# A nanobody at the surface of a MarR family regulator

The starting design is a nanobody that rests on its target mainly through CDR2, with help from CDR3 and the framework. The target is a MarR family transcriptional regulator from Pseudomonadota, possibly a single domain of it.

The target's sequence: MLIHCKRAYEPAMADDGQRFLVDRLWPRGVSHERLQAQWLKEVAPSNELRQWFDHRAERWDEFRQRYWRELAAQPRSLAPLRDALAAGPVTLVYGARDTGHNQAVALRDYLLAHPRRAA

The starting nanobody's sequence: QVQLVESGGGSVQAGGSLRLSCAASGQTLSTYSMGWFRQAPGKEREGVAALYGKYGWEYYADSVKGRFTVSLDNAKNTVYLQMNSLKPEDTALYYCAAPKPGAWIRLLPSTYAYWGQGTQVTVSA

Here is the predicted structure of the unmutated complex.
């Protein structure tokens, strides 16, 4: 199972598979045509959680735990991602500068830890 | 196998409208993705619009956004491209296409595996 995390400002490549933007806000300076990603705003962290995290790496472990609880509470929001993973690779696109401590990384880890159950 | 047949091309004066159809056989478009592409003489094939059938997501090239609309008729297993406010630069052979499994389904031709024969659109000044 291949789940990539890629900054919105990096070039899109064919081997990215299906591309999903997992930010609540659209990245500045990137057109829809250039980004070539489906915006899944509903899987992004809540505004409260995002504002509390405020890119503070010391809060990373708690951010992951709280974000995972948000994802578990709304499992239907993950359906497009799970459908795409069943068909091939997926790239989670994000805007943050920190490539190790962002919601795309936390979401990737969630999907790997909680694979789709049989119908 | 998926077979795709385009229709609805023709000649129209600038400012006019046309509706292209892409009839699919071999699979149901409501759970499938489809793209519209075009190629003018002497130019590379370019993406125009795409539809992700299951979720109804629509994508458009910047050059056609606001003028073209993609839609799906599940009963007829047919995808449409409504082209309004046509310009001479829209003159091209238009293709519908279906993607490779697990491939990038946007407007990148290399991610599509099945192609129709094309239907000509000619827009006079």
């Amino acid at each position: 199972m291949l789940i990539h995390c890629k900054r919105a400002y990096e070039p899109a490549m064919a081997d990215d598979g299906q591309r999903f933007l997992v930010d609540r806000l659209w990245p500045r300076g990137v057109s829809h045509e250039r980004l070539q990603a489906q915006w899944l705003k509903e899987v992004a962290p809540s505004n409260e959680l995002r504002q509390w995290f405020d890119h503070r790496a010391e809060r990373w472990d708690e951010f992951r735990q709280r974000y995972w609880r948000e994802l578990a509470a709304q499992p239907r929001s993950l359906a497009p991602l799970r459908d795409a993973l069943a068909a091939g690779p997926v790239t989670l696109v994000y805007g943050a500068r920190d490539t190790g401590h962002n919601q795309a990384v936390a979401l990737r880890d969630y999907l790997l830890a909680h694979p789709r159950r049989a119908a | 196998q998926v077979q795709l047949v385009e229709s609805g091309g023709g000649s129209v004066q600038a400012g006019g409208s046309l509706r292209l159809s892409c009839a699919a056989s071999g699979q149901t478009l409501s759970t499938y993705s489809m793209g519209w592409f075009r190629q003018a003489p002497g130019k590379e094939r370019e993406g125009v619009a795409a539809l992700y059938g299951k979720y109804g997501w629509e994508y458009y090239a910047d050059s056609v956004k606001g003028r073209f609309t993609v839609s799906l008729d599940n009963a007829k297993n047919t995808v449409y491209l409504q082209m309004n406010s046509l310009k001479p630069e829209d003159t091209a052979l238009y293709y519908c296409a279906a993607p490779k499994p697990g491939a990038w389904i946007r407007l990148l031709p290399s991610t599509y595996a099945y192609w129709g024969q094309g239907t000509q659109v000619t827009v006079s000044a």

We number sequentially along each chain, without an antibody numbering scheme. Every structure here is predicted, and every effect rests on a computed assessment of the interface rather than a measurement.

In the binder's CDR2, K54 forms a salt bridge with target D83, while Y55 hydrogen-bonds to D83 and rests on P80. Binder W57 lies against target F20, Q38, L40 and P80, and binder Y59 hydrogen-bonds to Q38. Framework D62 meets target E33 through a backbone hydrogen bond, despite their like charges. In CDR3, R106 lies along target Q36, A37 and Q38.

We compare each design with the best so far, the reference, which is initially this nanobody.

## The target's helices at D83 and A14

We begin with K54Q and L108Y together. Predicted binding is greatly diminished. Glutamine lacks the charge that pairs with target D83, and tyrosine adds bulk in CDR3 where leucine only grazes target A14. The model cannot place this binder with confidence, and either substitution could be responsible.

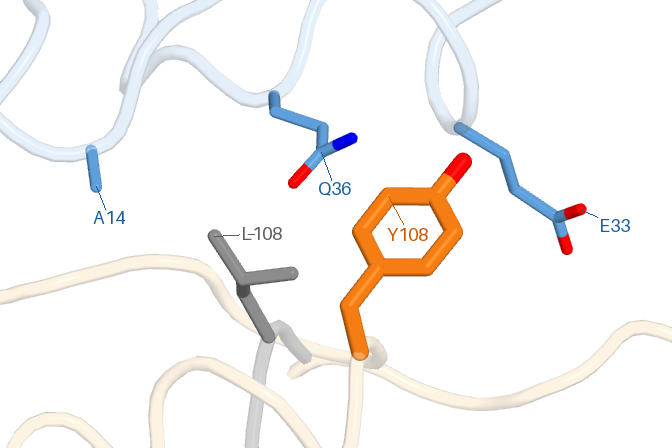
L108Y near target A14, E33 and Q36, with the old side chain gray, the new one orange and target residues blue. These views use one predicted model apiece and draw its polar contacts as dashes; the text counts only contacts that most of the models share.

With Y55V, the prediction is a far looser binder than the reference. No reliable pose emerges. Valine has neither the ring that covers target P80 nor the hydroxyl to bond with D83, so it probably gives up both roles.

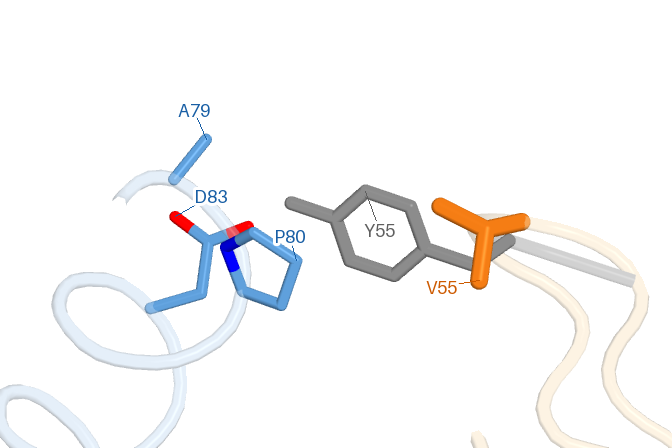
Y55V laid onto the earlier design's pose, beside target A79, P80 and D83.

## CDR3 along the Q36 loop

R106S leaves the predicted hold on the target much looser. Arginine's long side chain runs along target Q36, A37 and Q38, and serine may be too short to cover that loop. The binder's placement becomes uncertain.

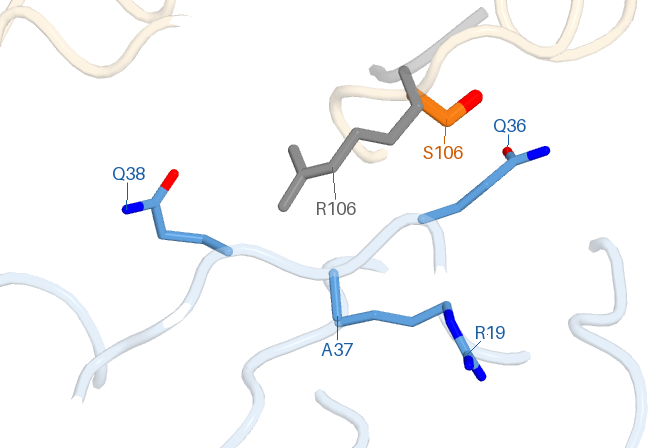
R106S with target R19, Q36, A37 and Q38.

The modeled complex suggests that R106P tightens binding. Of arginine's three partners, proline keeps only target Q36, but binder L107 now settles against Q36 and binder L108 against target A14. So length alone cannot explain the serine result. Proline restricts the backbone, and plausibly holds CDR3 in a shape that presents its neighbors to the target. This design becomes the reference.

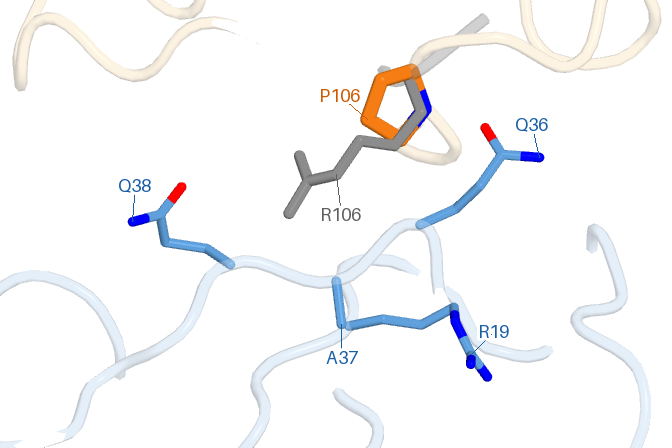
R106P with target R19, Q36, A37 and Q38.

Next we examine P106S with T111M. Binding is predicted to fall sharply, and the pose is unresolved. Serine removes the proline's constraint beside target Q36, while methionine puts a longer chain where threonine fits against target A14. The earlier serine result makes position 106 a suspect, but does not clear the methionine.

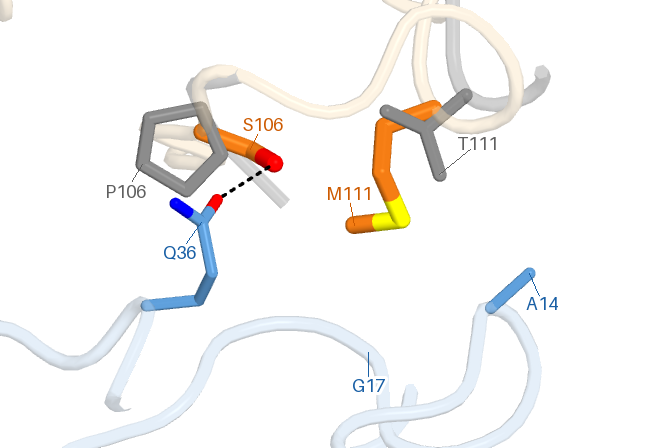
T111M and P106S with target A14, G17 and Q36.

## Around the Q18 strand and D83

For W104E with T111G, the computed outcome is a far looser binder. In the reference, these CDR3 residues lie against target Q18 and A14, respectively. Glutamate trades a broad ring for a charge, and glycine removes a side chain altogether. Both could cost packing, but with no dependable pose we cannot say more.

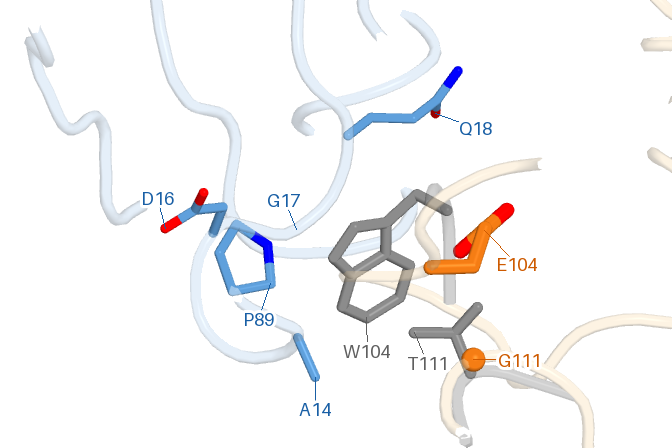
W104E and T111G laid onto the earlier design's pose, near target A14, G17 and Q18.

K54H with G102V leaves the modeled grip much weaker. Histidine is shorter than lysine and mostly neutral, a poor replacement in the salt bridge to target D83. Valine adds a branch in CDR3 where glycine only brushes target G17 and A87, and may strain the loop. The model finds no convincing placement, and the two effects remain entangled.

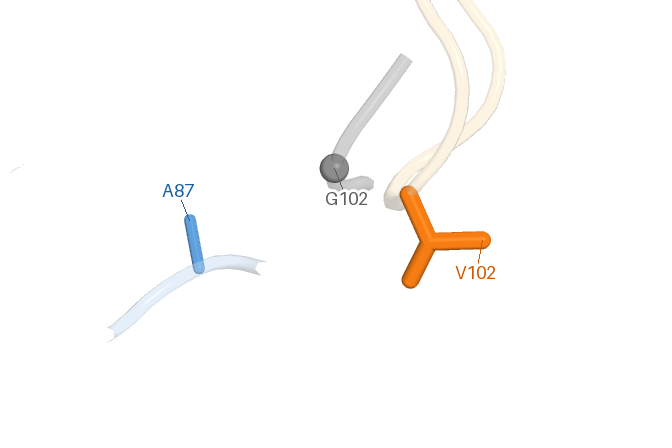
G102V beside target A87.

The modeling suggests that W57Y greatly loosens binding. In the reference, tryptophan spans target F20, Q38 and P80. Tyrosine is still aromatic, yet gives no trustworthy pose. We can infer that this largely nonpolar patch favors the breadth of two fused rings.

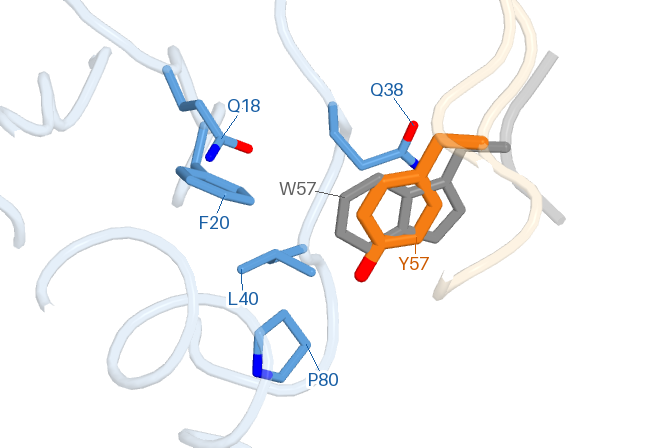
W57Y with target Q18, F20, Q38, L40 and P80.

Now consider K54L on its own. Predicted binding is strongly diminished. This time we have a pose to read: the salt bridge is gone, and leucine only skims target D83. That points to the positive charge as lysine's contribution, consistent with the paired designs carrying glutamine and histidine.

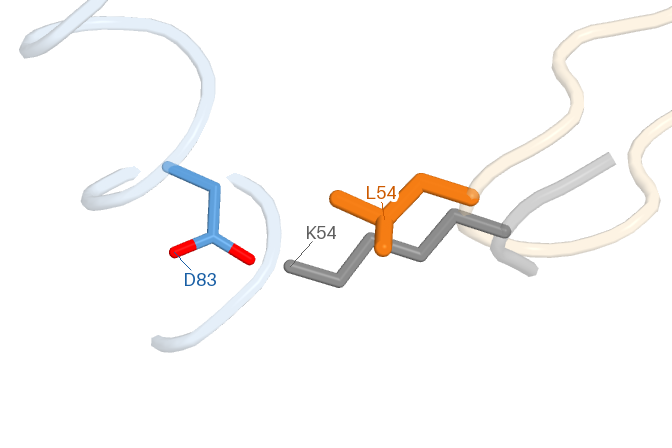
K54L beside target D83.

With W104I, we expect a binder far looser than the reference. Tryptophan offers target Q18 a flat face, which branched isoleucine cannot reproduce. Being hydrophobic is apparently not enough, though the uncertain pose hides the details.

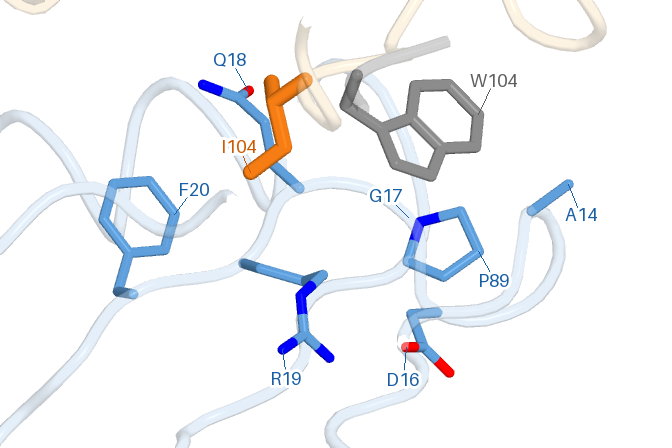
W104I laid onto the earlier design's pose, near target G17, Q18, R19 and F20.

W57L with P106N leaves the predicted hold far looser, with no settled pose. Leucine offers less surface than tryptophan to target F20, Q38 and P80, and asparagine gives up the rigid proline at target Q36. Both fit earlier patterns, but we cannot divide the loss between them.

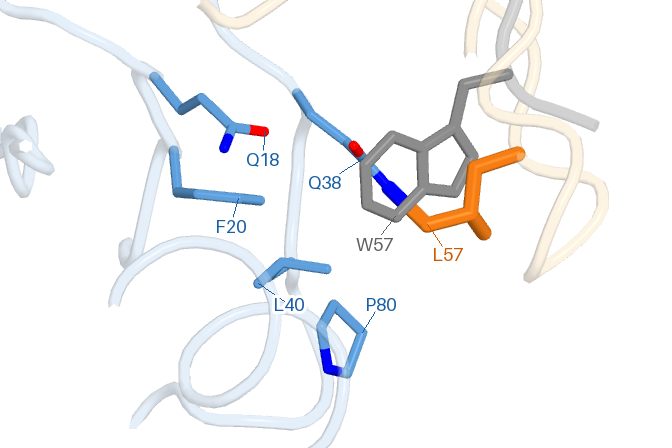
W57L with target Q18, F20, Q38, L40 and P80.

The modeled complex indicates that W104Y weakens binding considerably. Yet tyrosine lies against target Q18 just as tryptophan does, so the contacts do not explain the drop. One possibility is that its hydroxyl is poorly accommodated.

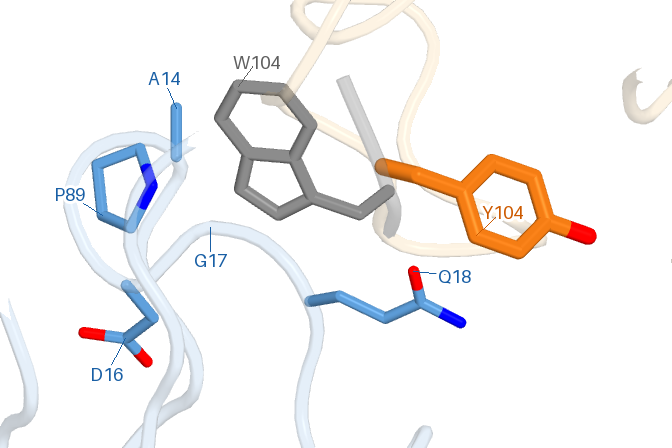
W104Y with target A14, D16, G17, Q18 and P89.

We turn to Y52S, in CDR2. Predicted binding is diminished, though less drastically. Tyrosine touches target Q18 only lightly, and serine makes no lasting contact with the target. The ring may supply a little direct packing, or support neighboring binder residues.

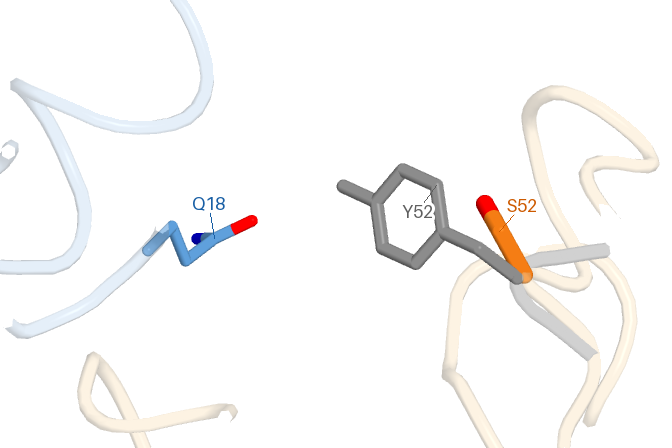
Y52S beside target Q18.

## Side chains across CDR3 and CDR2

For I105L with L107I, the prediction is a much looser binder. Position 105 keeps target M13, R19 and Q36 and adds A12. Position 107 keeps its packing on target E33 and Q36, and its backbone hydrogen bond to Q36. But binder L108 loses its contact with target A14. Moving the branch points of these side chains may shift the loop, so that an added local contact comes at a neighbor's expense.

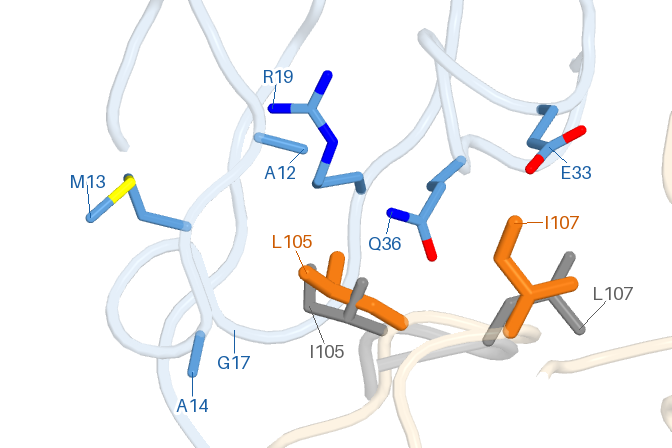
I105L and L107I with target A12, M13, A14, R19, E33 and Q36.

Y55E leaves the computed hold on the target far weaker, and the binder cannot be reliably placed. Glutamate removes the ring from target P80 and would bring a negative charge toward D83, replacing a hydrogen bond with likely repulsion.

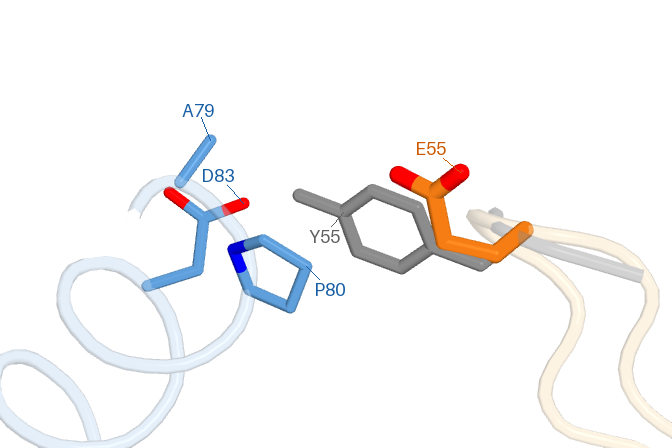
Y55E laid onto the earlier design's pose, beside target A79, P80 and D83.

The model suggests that Y55H also loosens binding greatly, again without a clear pose. Histidine has a ring and can donate a hydrogen bond, but it is shorter than tyrosine. Taken with valine and glutamate, this suggests that the position needs to cover target P80 and reach D83 at once.

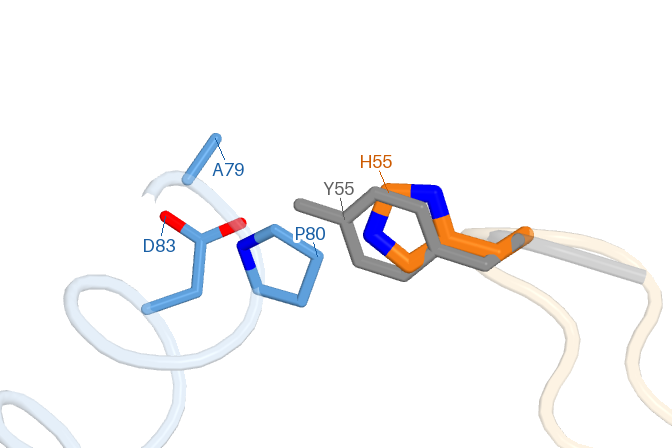
Y55H laid onto the earlier design's pose, beside target A79, P80 and D83.

Here we examine W104F with S110E. Predicted binding is greatly enhanced. Phenylalanine only grazes target G17 and Q18, while binder Y52 now packs against Q18. Glutamate, like the serine before it, makes just a glancing contact with target A14. A smaller ring without tyrosine's hydroxyl might let Y52 settle closer, but these modest changes do not account for so large a gain. Neither substitution is tested alone, so the credit belongs to the pair. Both join P106 in the new reference.

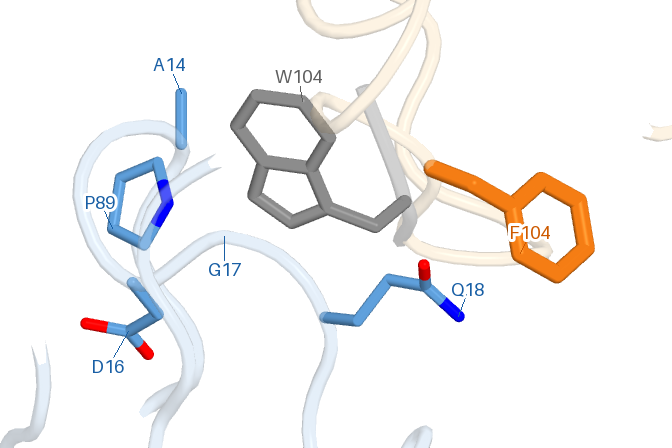
W104F with target A14, D16, G17, Q18 and P89.

With Y52F and Y59F, the binder is predicted to be looser than that reference. Each substitution removes a hydroxyl from CDR2. Position 59 still touches target Q38 but loses its hydrogen bond, and position 52 slips to a marginal contact with target Q18. Hydroxyls plausibly suit these polar glutamines, although we cannot tell which matters more.

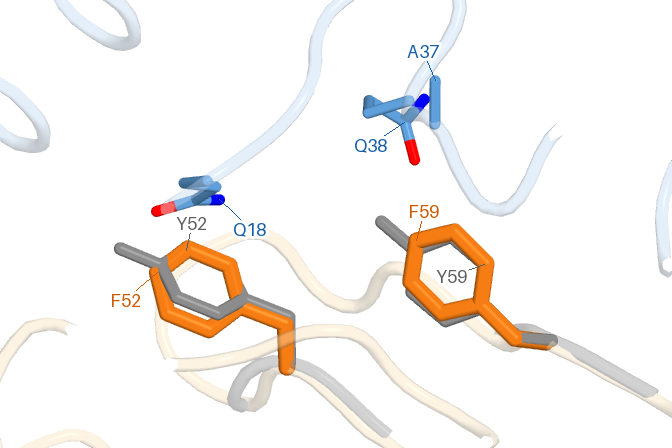
Y59F and Y52F with target Q18, A37 and Q38.

## The interface as a whole

The best design overall carries W104F, R106P and S110E, all in CDR3. Its interface is confidently modeled, and its predicted binding is far better than the starting nanobody's.

Its sequence: QVQLVESGGGSVQAGGSLRLSCAASGQTLSTYSMGWFRQAPGKEREGVAALYGKYGWEYYADSVKGRFTVSLDNAKNTVYLQMNSLKPEDTALYYCAAPKPGAFIPLLPETYAYWGQGTQVTVSA

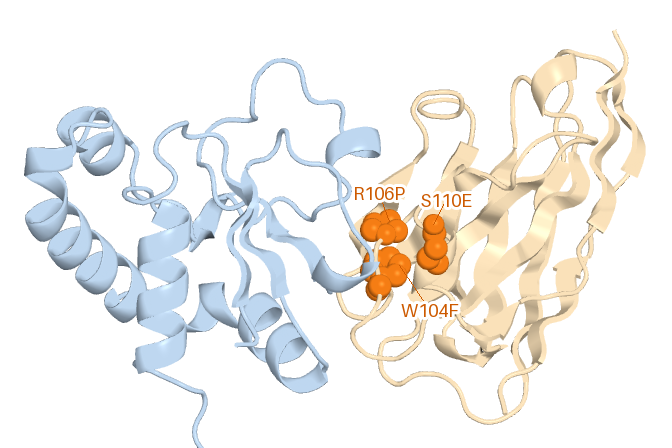
The final complex, with the target pale blue, the binder pale orange and the side chains that differ from the start as orange spheres.

So what does this target want? In CDR2, the predictions favor a positive lysine at 54 for target D83, and a tyrosine at 55 that reaches both P80 and D83. They favor tryptophan at 57 across target F20, Q38, L40 and P80, with tyrosines at 52 and 59 facing Q18 and Q38. Framework D62 also bonds to target S31 and E33, though its importance is untested.

In CDR3, they favor proline at 106, probably to shape the loop, and phenylalanine at 104 together with glutamate at 110. Around these, the binder's I105 and L107 lie against target Q36, and I105, L108 and T111 gather at target A14.

The predictions argue against removing the charge at 54, shrinking the aromatics at 52, 55 or 57, or placing a small polar residue at 106. They also warn against assuming that similar side chains are interchangeable: tyrosine for tryptophan at 57 or 104, and the paired isoleucine and leucine exchange at 105 and 107, all carry a large modeled cost.